# Shaping a minibinder for a bacterial glycerophosphodiester phosphodiesterase

The target was a bacterial glycerophosphodiester phosphodiesterase. Its binding site consisted mostly of loops, rich in charged residues with a few aromatics among them.

Target sequence: MSTSSQPGQSKPLNFAHRGGRRWAPENTLSAFRKSVELGVDGIELDIHKCKSGELVVIHDDTVDRTTGGTGRVKDMTWDELSKLDAGSWYDKQFAGEKLPLLKEVLDLVNGKLTINVEIKNCPTLYAGIEDDLLAMLEKYPYPERIVISSFDHEVIHSIAGKSKKYKLALLGDSIIHDLPGYAKKVGAQCWNPDFDCVRPDSMKVAHDGGLEVNTWTVNKLEDWQHAKDLHVDTIITDDPEGLKTFLTDTATK

Starting 65-residue minibinder: EDAEDILLRRGKETAERAGLDEEAYFQMTHLGEFRDRRDRRRVRQNPTLQELLEALRAVRRARAQ

Co-folded model of the target and the binder:
Amino acid sequence: MSTSSQPGQSKPLNFAHRGGRRWAPENTLSAFRKSVELGVDGIELDIHKCKSGELVVIHDDTVDRTTGGTGRVKDMTWDELSKLDAGSWYDKQFAGEKLPLLKEVLDLVNGKLTINVEIKNCPTLYAGIEDDLLAMLEKYPYPERIVISSFDHEVIHSIAGKSKKYKLALLGDSIIHDLPGYAKKVGAQCWNPDFDCVRPDSMKVAHDGGLEVNTWTVNKLEDWQHAKDLHVDTIITDDPEGLKTFLTDTATK
Amino acid sequence: EDAEDILLRRGKETAERAGLDEEAYFQMTHLGEFRDRRDRRRVRQNPTLQELLEALRAVRRARAQ
Repeated sequence: MSTSSQPGQSKPLNFAHRGGRRWAPENTLSAFRKSVELGVDGIELDIHKCKSGELVVIHDDTVDRTTGGTGRVKDMTWDELSKLDAGSWYDKQFAGEKLPLLKEVLDLVNGKLTINVEIKNCPTLYAGIEDDLLAMLEKYPYPERIVISSFDHEVIHSIAGKSKKYKLALLGDSIIHDLPGYAKKVGAQCWNPDFDCVRPDSMKVAHDGGLEVNTWTVNKLEDWQHAKDLHVDTIITDDPEGLKTFLTDTATK
Repeated sequence: EDAEDILLRRGKETAERAGLDEEAYFQMTHLGEFRDRRDRRRVRQNPTLQELLEALRAVRRARAQ
């Protein structure tokens, strides 16, 4: 996708949540490669900063759920993290899968899809992670295909003061009073709500304020239809293949 | 058929009897989370599913060693 969506489009964009958990272990190169091959509109992924300073792609601040290891990412070096099996927890066919560095995902995608990078500053705060991310992204020649999102709106505000190159998104699970005014003060262009917050009134408020609405995590057919009927701009889903079929079928019927 | 395959097959049978649809079962066995709190409750209230899930996780963790 060479351009970002405009607010209120009738056909939402299809984003693979953590690379598409329906087809591969989350936040792995296998998941992202499949997303590229399928031709989804974008991927969503999560970053943490490890002890030795690398930006590691993983959802939890510990390795326990999605690897064979134990411990907090912040307390482990890349040497330690790079040895972990990140696939066997999901299915034996992925035994030997690794945790990726963000750099490896950027190289794999190479501008073919939009990448929504979630900074995971809650509950573990990674001081300076936004500077590390921005330094890495300066070398990526497709800034228009980067969205930076976080539940930590302070880090989003920090980035807004340092760069105007990237779309910035407010993650949350609350209805926010005066959302457009809030987003303007933070410096964000996107509202990325939990699907539970997506209603006719909240969509009207967001779109009247010029915000894109990118909702997560939407996995059921009836919820895809509801999101489409409400004109969400992006659906973030664990089943991007199913969503692609749904959007194709409902465009022609 | 190895232990992982057996646990997945038997777990699916038990999950169906407990009222989990195919998507909820996939979430249980591959995502470690549920969107629908009713599915979370169904699993928490079913000791057999909890035992199957614990066994599945143990087999997978042993493979990761």

All structures were computed, and each change was judged from the modelled interface, with nothing measured. Every replacement below was in the binder, and the contact partners named for it belonged to the target.

## The aromatic patch and the charged central loop

The first step combined Phe26Pro/Arg35Thr/Arg60His. Phe26 had rested against the target's Arg21, Arg22 and Tyr90, Arg35 had paired with Asp194, and Arg60 had lain along Ser88, Trp89 and Tyr90. Predicted affinity fell sharply, leaving no reliable pose. Proline probably disturbed helix 2, though any of the three replacements could have been responsible.

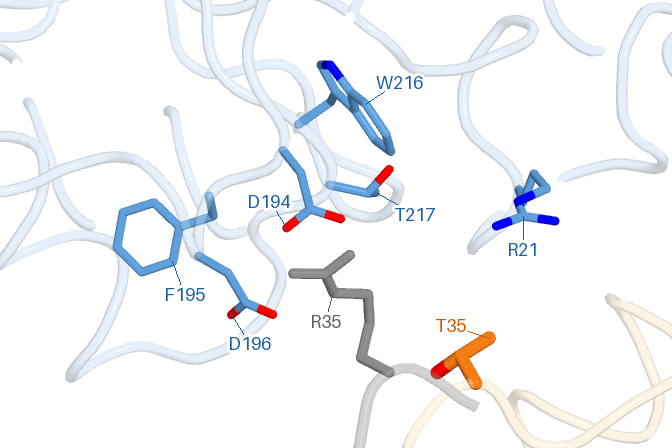
Arg35Thr laid onto the earlier pose near target Asp194 and Asp196, with the old side chain gray, the new one orange and target residues blue. Only one of the repeated predictions is pictured each time, with dashes for its possible hydrogen bonds; the text counts only contacts that most of the models share.

Glu33Gln/Arg35Val changed two loop residues that formed salt bridges, Glu33 with Arg18 and Arg21, and Arg35 with Asp194. Predicted binding was greatly reduced, and the binder could not be placed with confidence. At least one of these charges was probably important.

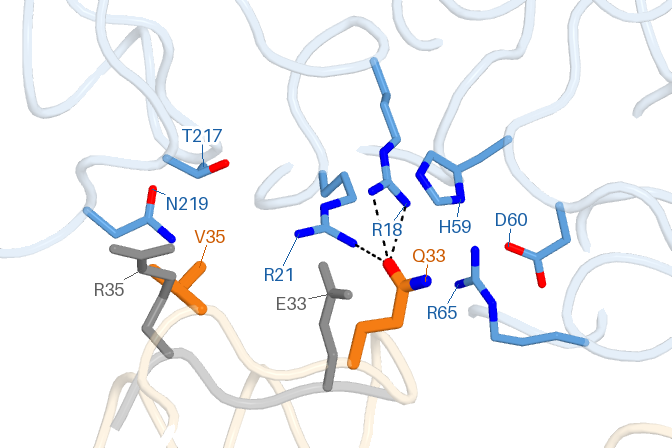
Glu33Gln/Arg35Val near target Arg18, Arg21, Arg65 and Thr217.

Next came His30Phe/Gln65Glu, where His30 had leaned on Tyr90 and Gln65 had grazed Gly68. This was expected to be a much weaker binder. Its placement was too uncertain to show why.

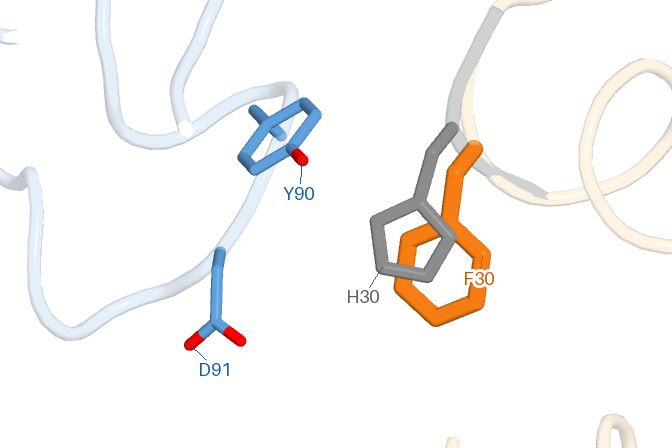
His30Phe beside target Tyr90 and Asp91.

Leu31Ser/Glu54Arg replaced a leucine that touched Arg21 and made a backbone hydrogen bond to Arg65, plus a helix 4 glutamate with no steady partner. Predicted affinity rose, and this became the current lead. Ser31 only brushed the two arginines and Arg54 stayed free, but the binder's Asp21 and Glu22 gained salt bridges to Lys220 and Arg22, respectively, and its Glu23 a hydrogen bond to Asn219. The smaller serine may have let helix 2 settle, although the replacements were not separated.

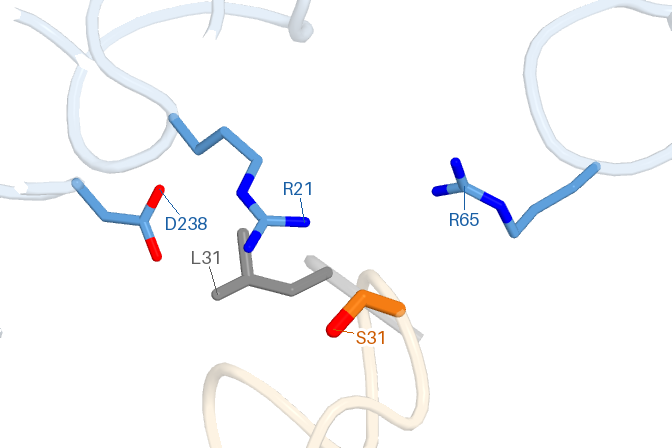
Leu31Ser among target Arg21, Arg65 and Asp238.

## The faces of helices 2 and 4

Glu22Asp/Arg40Glu/Arg60Lys altered the new bridge to Arg22, an unengaged helix 3 position, and the arginine that hydrogen-bonded to the backbone of Trp89 and Tyr90. Predicted binding was reduced. Lys60 kept those bonds but packed only against Trp89, while Asp22 scarcely reached Arg22. Shorter reach at either position could explain the loss.

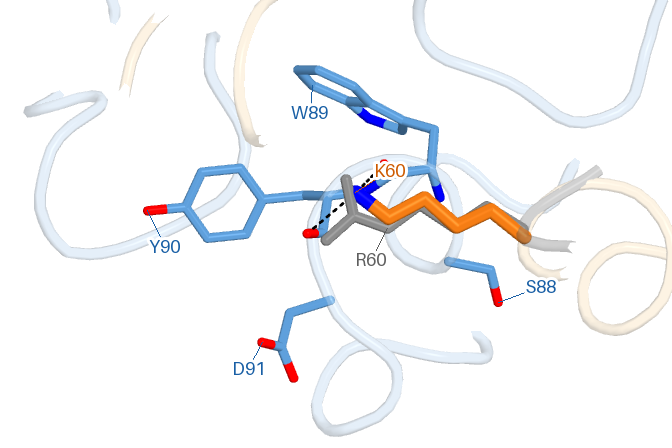
Arg60Lys against target Ser88, Trp89 and Tyr90.

His30Tyr changed a residue that now touched Trp89 and Tyr90 and made a backbone hydrogen bond to Arg65. Predicted affinity dropped steeply. Tyr30 retained only Tyr90, and the binder's Gln27 and Gln65 lost hydrogen bonds. Together with the earlier phenylalanine variant, this suggested that a larger ring fitted poorly.

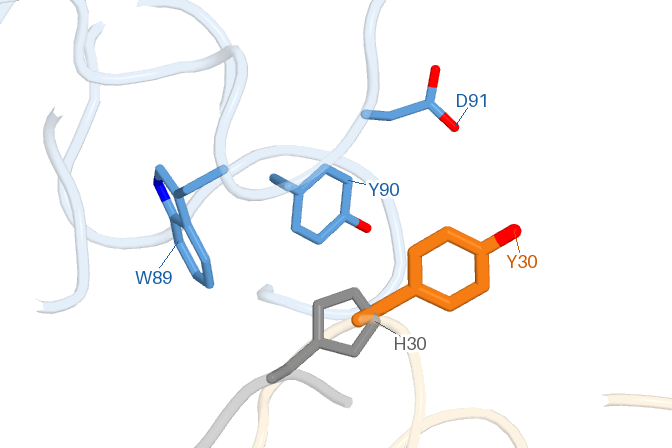
His30Tyr near target Trp89, Tyr90 and Asp91.

The next step was Glu23Thr/Phe26Trp/Arg61His. Glu23 had engaged Arg22, Asn219 and Lys220, Phe26 had covered Arg21 and Arg22, and Arg61 had hydrogen-bonded to Asp64, Gly69 and Thr70. A far weaker binder was predicted. Thr23 lost the salt bridge, Trp26 kept only Arg22, and His61 rested on Gly68. The two helix 2 replacements were plausible causes, though neither was isolated.

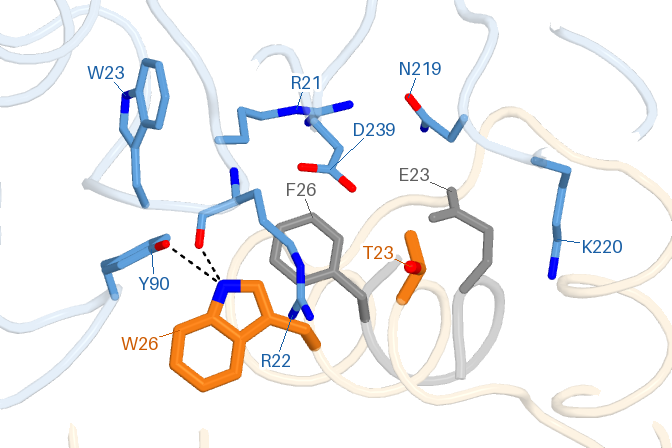
Glu23Thr/Phe26Trp facing target Arg21, Arg22, Tyr90 and Asn219.

Ala3Leu/Gly11Ala/Arg61Asn changed the same hydrogen-bonding arginine and two helix 1 residues without lasting contacts. Predicted binding improved, and all three passed into the current lead. Asn61 merely skimmed Thr67, the other two stayed unengaged, and the binder's His30 lost Arg65 and Trp89. The contacts did not explain the gain; alanine in place of glycine may have steadied helix 1.

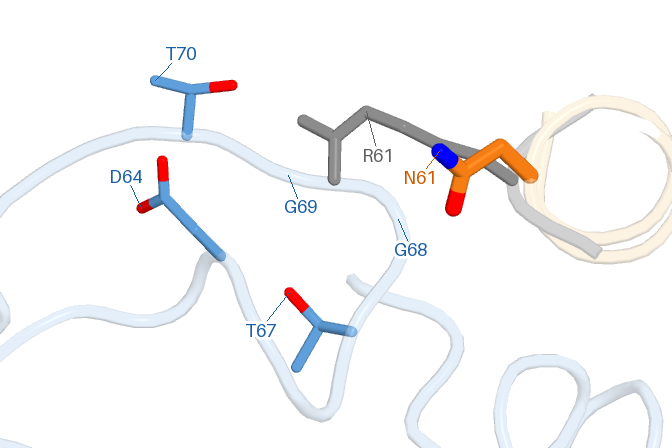
Arg61Asn beside target Asp64 and Thr67 through Thr70.

Phe26Met replaced the ring lying against Arg21, Arg22 and Tyr90. Predicted affinity fell a long way, and no dependable pose emerged. A flat ring can stack against arginine and tyrosine, which flexible methionine probably could not reproduce.

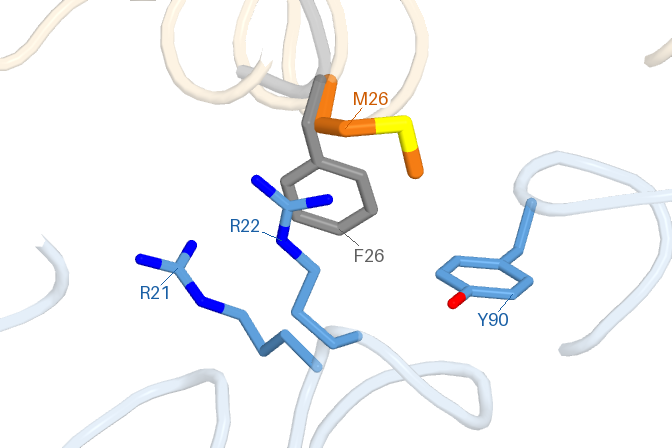
Phe26Met laid onto the earlier pose, with target Arg21, Arg22 and Tyr90.

In Glu23Leu/Ser31Asn/Glu33Asp, the outgoing Glu23 had bridged to Arg22, Ser31 had made only glancing contacts, and Glu33 had paired with Arg18, Arg21 and Arg65. The variant was expected to bind more weakly. Leu23 touched only Asn219 and Asp33 kept only Arg21, although Asn31 engaged Arg21 and Tyr90. The lost salt bridges probably outweighed the additions.

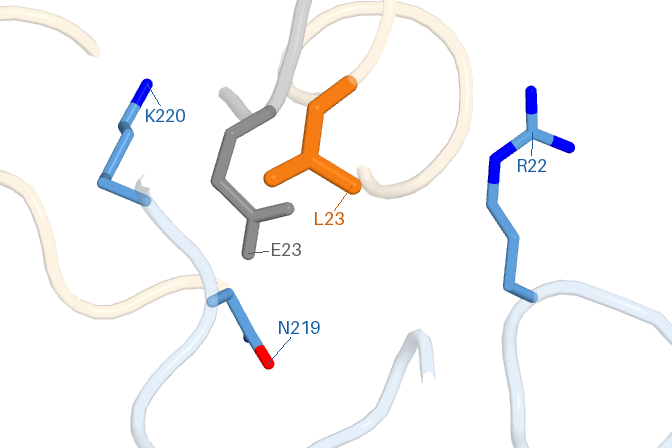
Glu23Leu near target Arg22, Asn219 and Lys220.

Glu23His changed that glutamate alone, with its bridge to Arg22 and hydrogen bond to Asn219. Predicted binding was reduced. Histidine packed against Asn219 but made neither interaction, suggesting that an acid suited this spot despite the target's nearby Asp238.

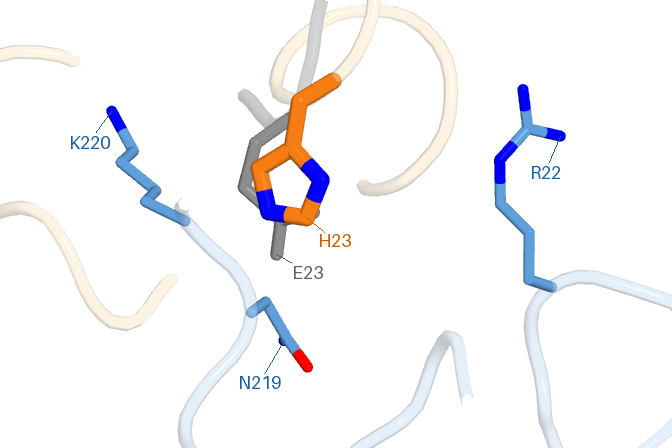
Glu23His near target Arg22, Asn219 and Lys220.

## The amino terminus and other polar contacts

Asp2Tyr replaced an aspartate that formed a salt bridge with Lys92. The fall in predicted affinity was large. Tyr2 found no stable partner, and the binder's Glu4 also let go of Lys92, so the aspartate probably helped pin the whole terminus.

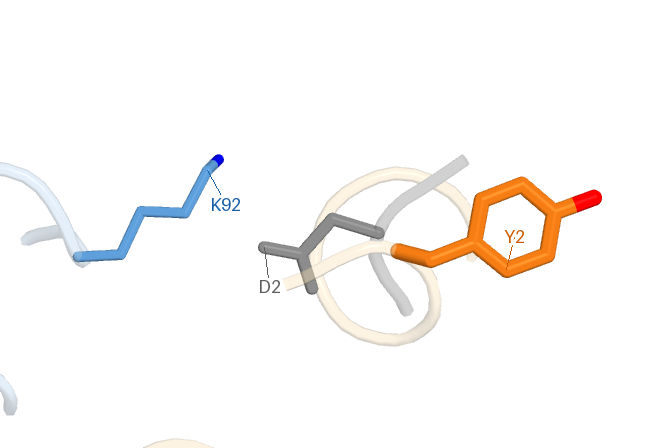
Asp2Tyr with target Lys92.

Glu4Gln/Glu23Lys/Arg35Leu spanned the interface: Glu4 had held Lys92, Glu23 had paired with Arg22, and Arg35 had bridged Asp194 and Asp196. Predicted binding was severely reduced, with no trustworthy pose. Lysine facing the target's Arg22 and Lys220 was a likely liability, as was leucine facing the aspartates.

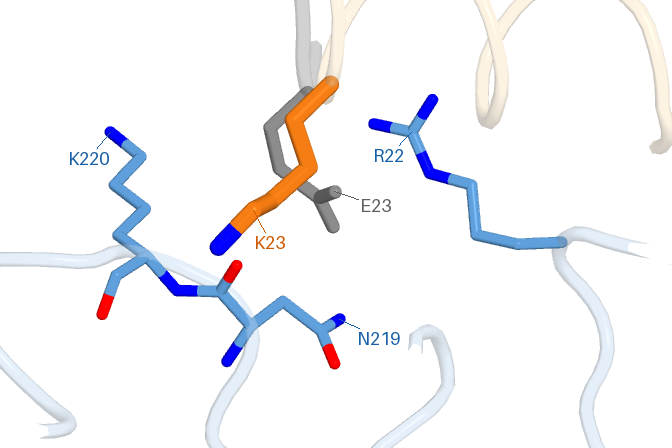
Glu23Lys laid onto the earlier pose, with target Arg22, Asn219 and Lys220.

His30Tyr/Ser31Glu changed neighbours that had respectively touched Tyr90 and brushed Arg21 and Arg65. A much weaker binder was expected, and its position was unresolved. The tyrosine may have been enough, given its earlier effect alone.

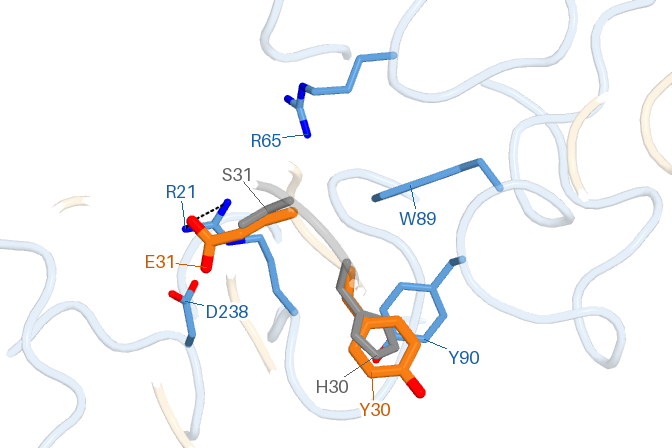
His30Tyr/Ser31Glu among target Arg21, Arg65, Trp89, Tyr90 and Asp238.

## Helix 4 and the region around target Arg21 and Asp238

Thr48Glu altered a helix 4 residue with no persistent target contact. Predicted affinity rose, making this the current lead. Glu48 had no partner either, but the binder's Ser31 gained a backbone hydrogen bond to Arg65. The benefit was presumably indirect, and that bond alone was no guarantee, since it had also appeared in variants that fared worse.

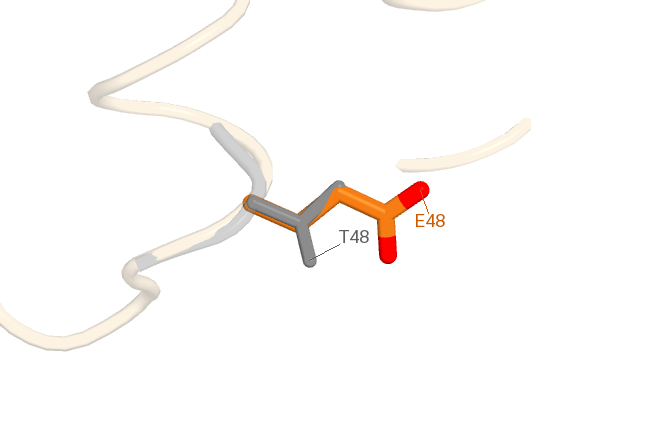
Thr48Glu, with no target residue close enough to draw.

Asp2Thr/Thr14Val/Ser31Leu changed the aspartate paired with Lys92, an unengaged threonine, and the serine bonded to Arg65. Predicted binding was heavily reduced. Thr2 touched Lys92 without a salt bridge, while Leu31 kept the backbone bond and again met Arg21. The binder's Gln27 lost Asp238, and its Arg35 lost Asp196. Both the missing charge and the restored bulk may have contributed.

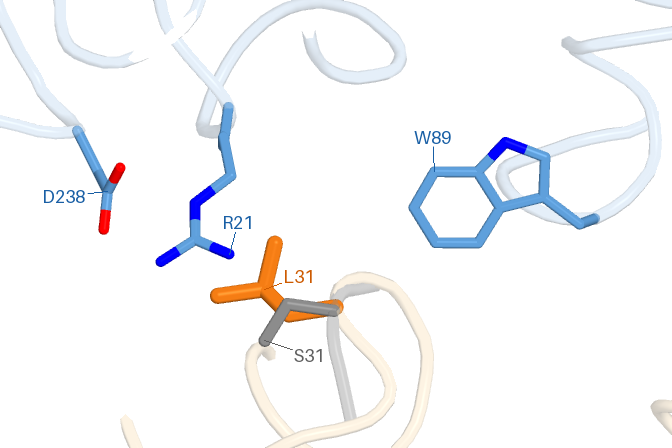
Ser31Leu near target Arg21, Trp89 and Asp238.

Gln27Tyr replaced a helix 2 glutamine hydrogen-bonded to Asp238. Predicted affinity fell. Tyr27 bonded to both Asp238 and Asn219, while the binder's Glu23 traded its Asn219 bond for a bridge to Lys220. The ring may have upset a better arrangement, but the contacts gave no clear answer.

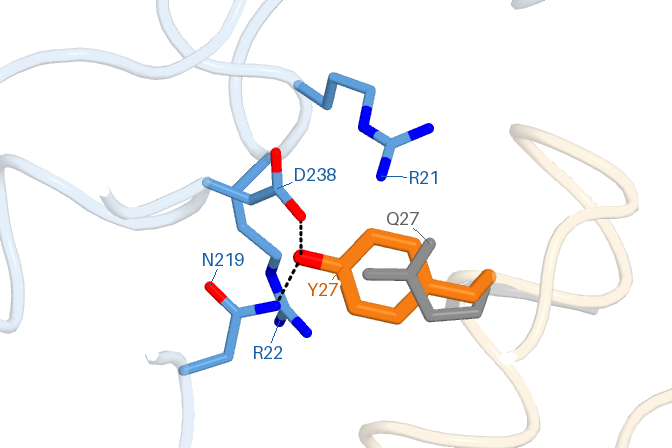
Gln27Tyr among target Arg21, Arg22, Asn219 and Asp238.

Ser31Tyr changed the serine whose only contact was the backbone bond to Arg65. This was expected to be a weaker binder. Tyr31 kept the bond and added packing against Arg21 and Asp238, but the binder's Phe26 and Gln27 lost those same partners. The larger side chain apparently competed with its neighbours.

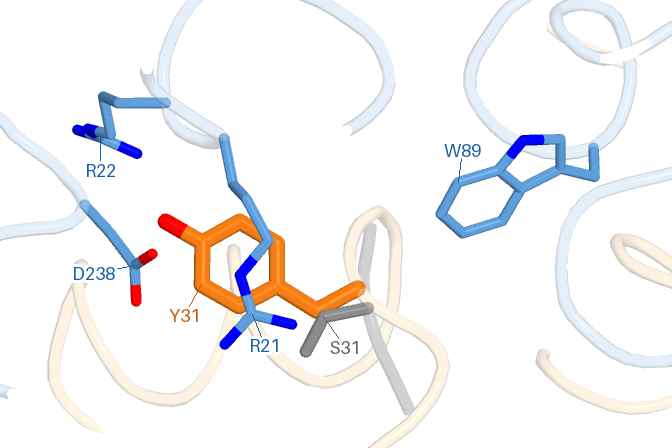
Ser31Tyr among target Arg21, Arg22, Trp89 and Asp238.

## The interface as a whole

The best design carried Ala3Leu/Gly11Ala/Leu31Ser/Thr48Glu/Glu54Arg/Arg61Asn. Its interface was confidently modelled, and predicted binding was greatly improved over the start.

Final sequence: EDLEDILLRRAKETAERAGLDEEAYFQMTHSGEFRDRRDRRRVRQNPELQELLRALRAVRNARAQ

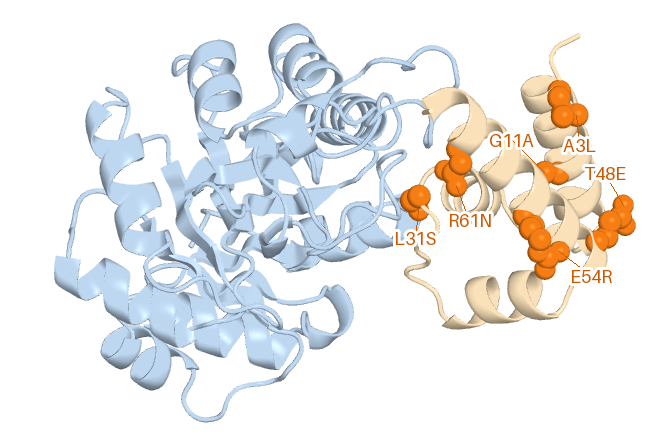
The final complex, with the target pale blue, the binder pale orange and side chains that differ from the start as orange spheres.

The predictions favored a binder that matched this target's charges: Asp2 against Lys92, supported by Glu4 and Asp5; Asp21 against Lys220; Glu22 and Glu23 against Arg22; Glu33 among Arg18, Arg21 and Arg65; and Arg35 against Asp194 and Asp196. Of these, only Asp2 and Glu23 were tested singly. Around the target's Tyr90, they favored the binder's Phe26 ring, the compact His30 and probably the long Arg60, while its polar Gln27 suited the target's Asp238.

The changes to avoid were removing or reversing those charges, giving up phenylalanine at binder position 26, and adding bulk at positions 27, 30 or 31. Predicted gains came with the main contact residues preserved, a small serine at position 31, and replacements at the edge of the interface or away from it.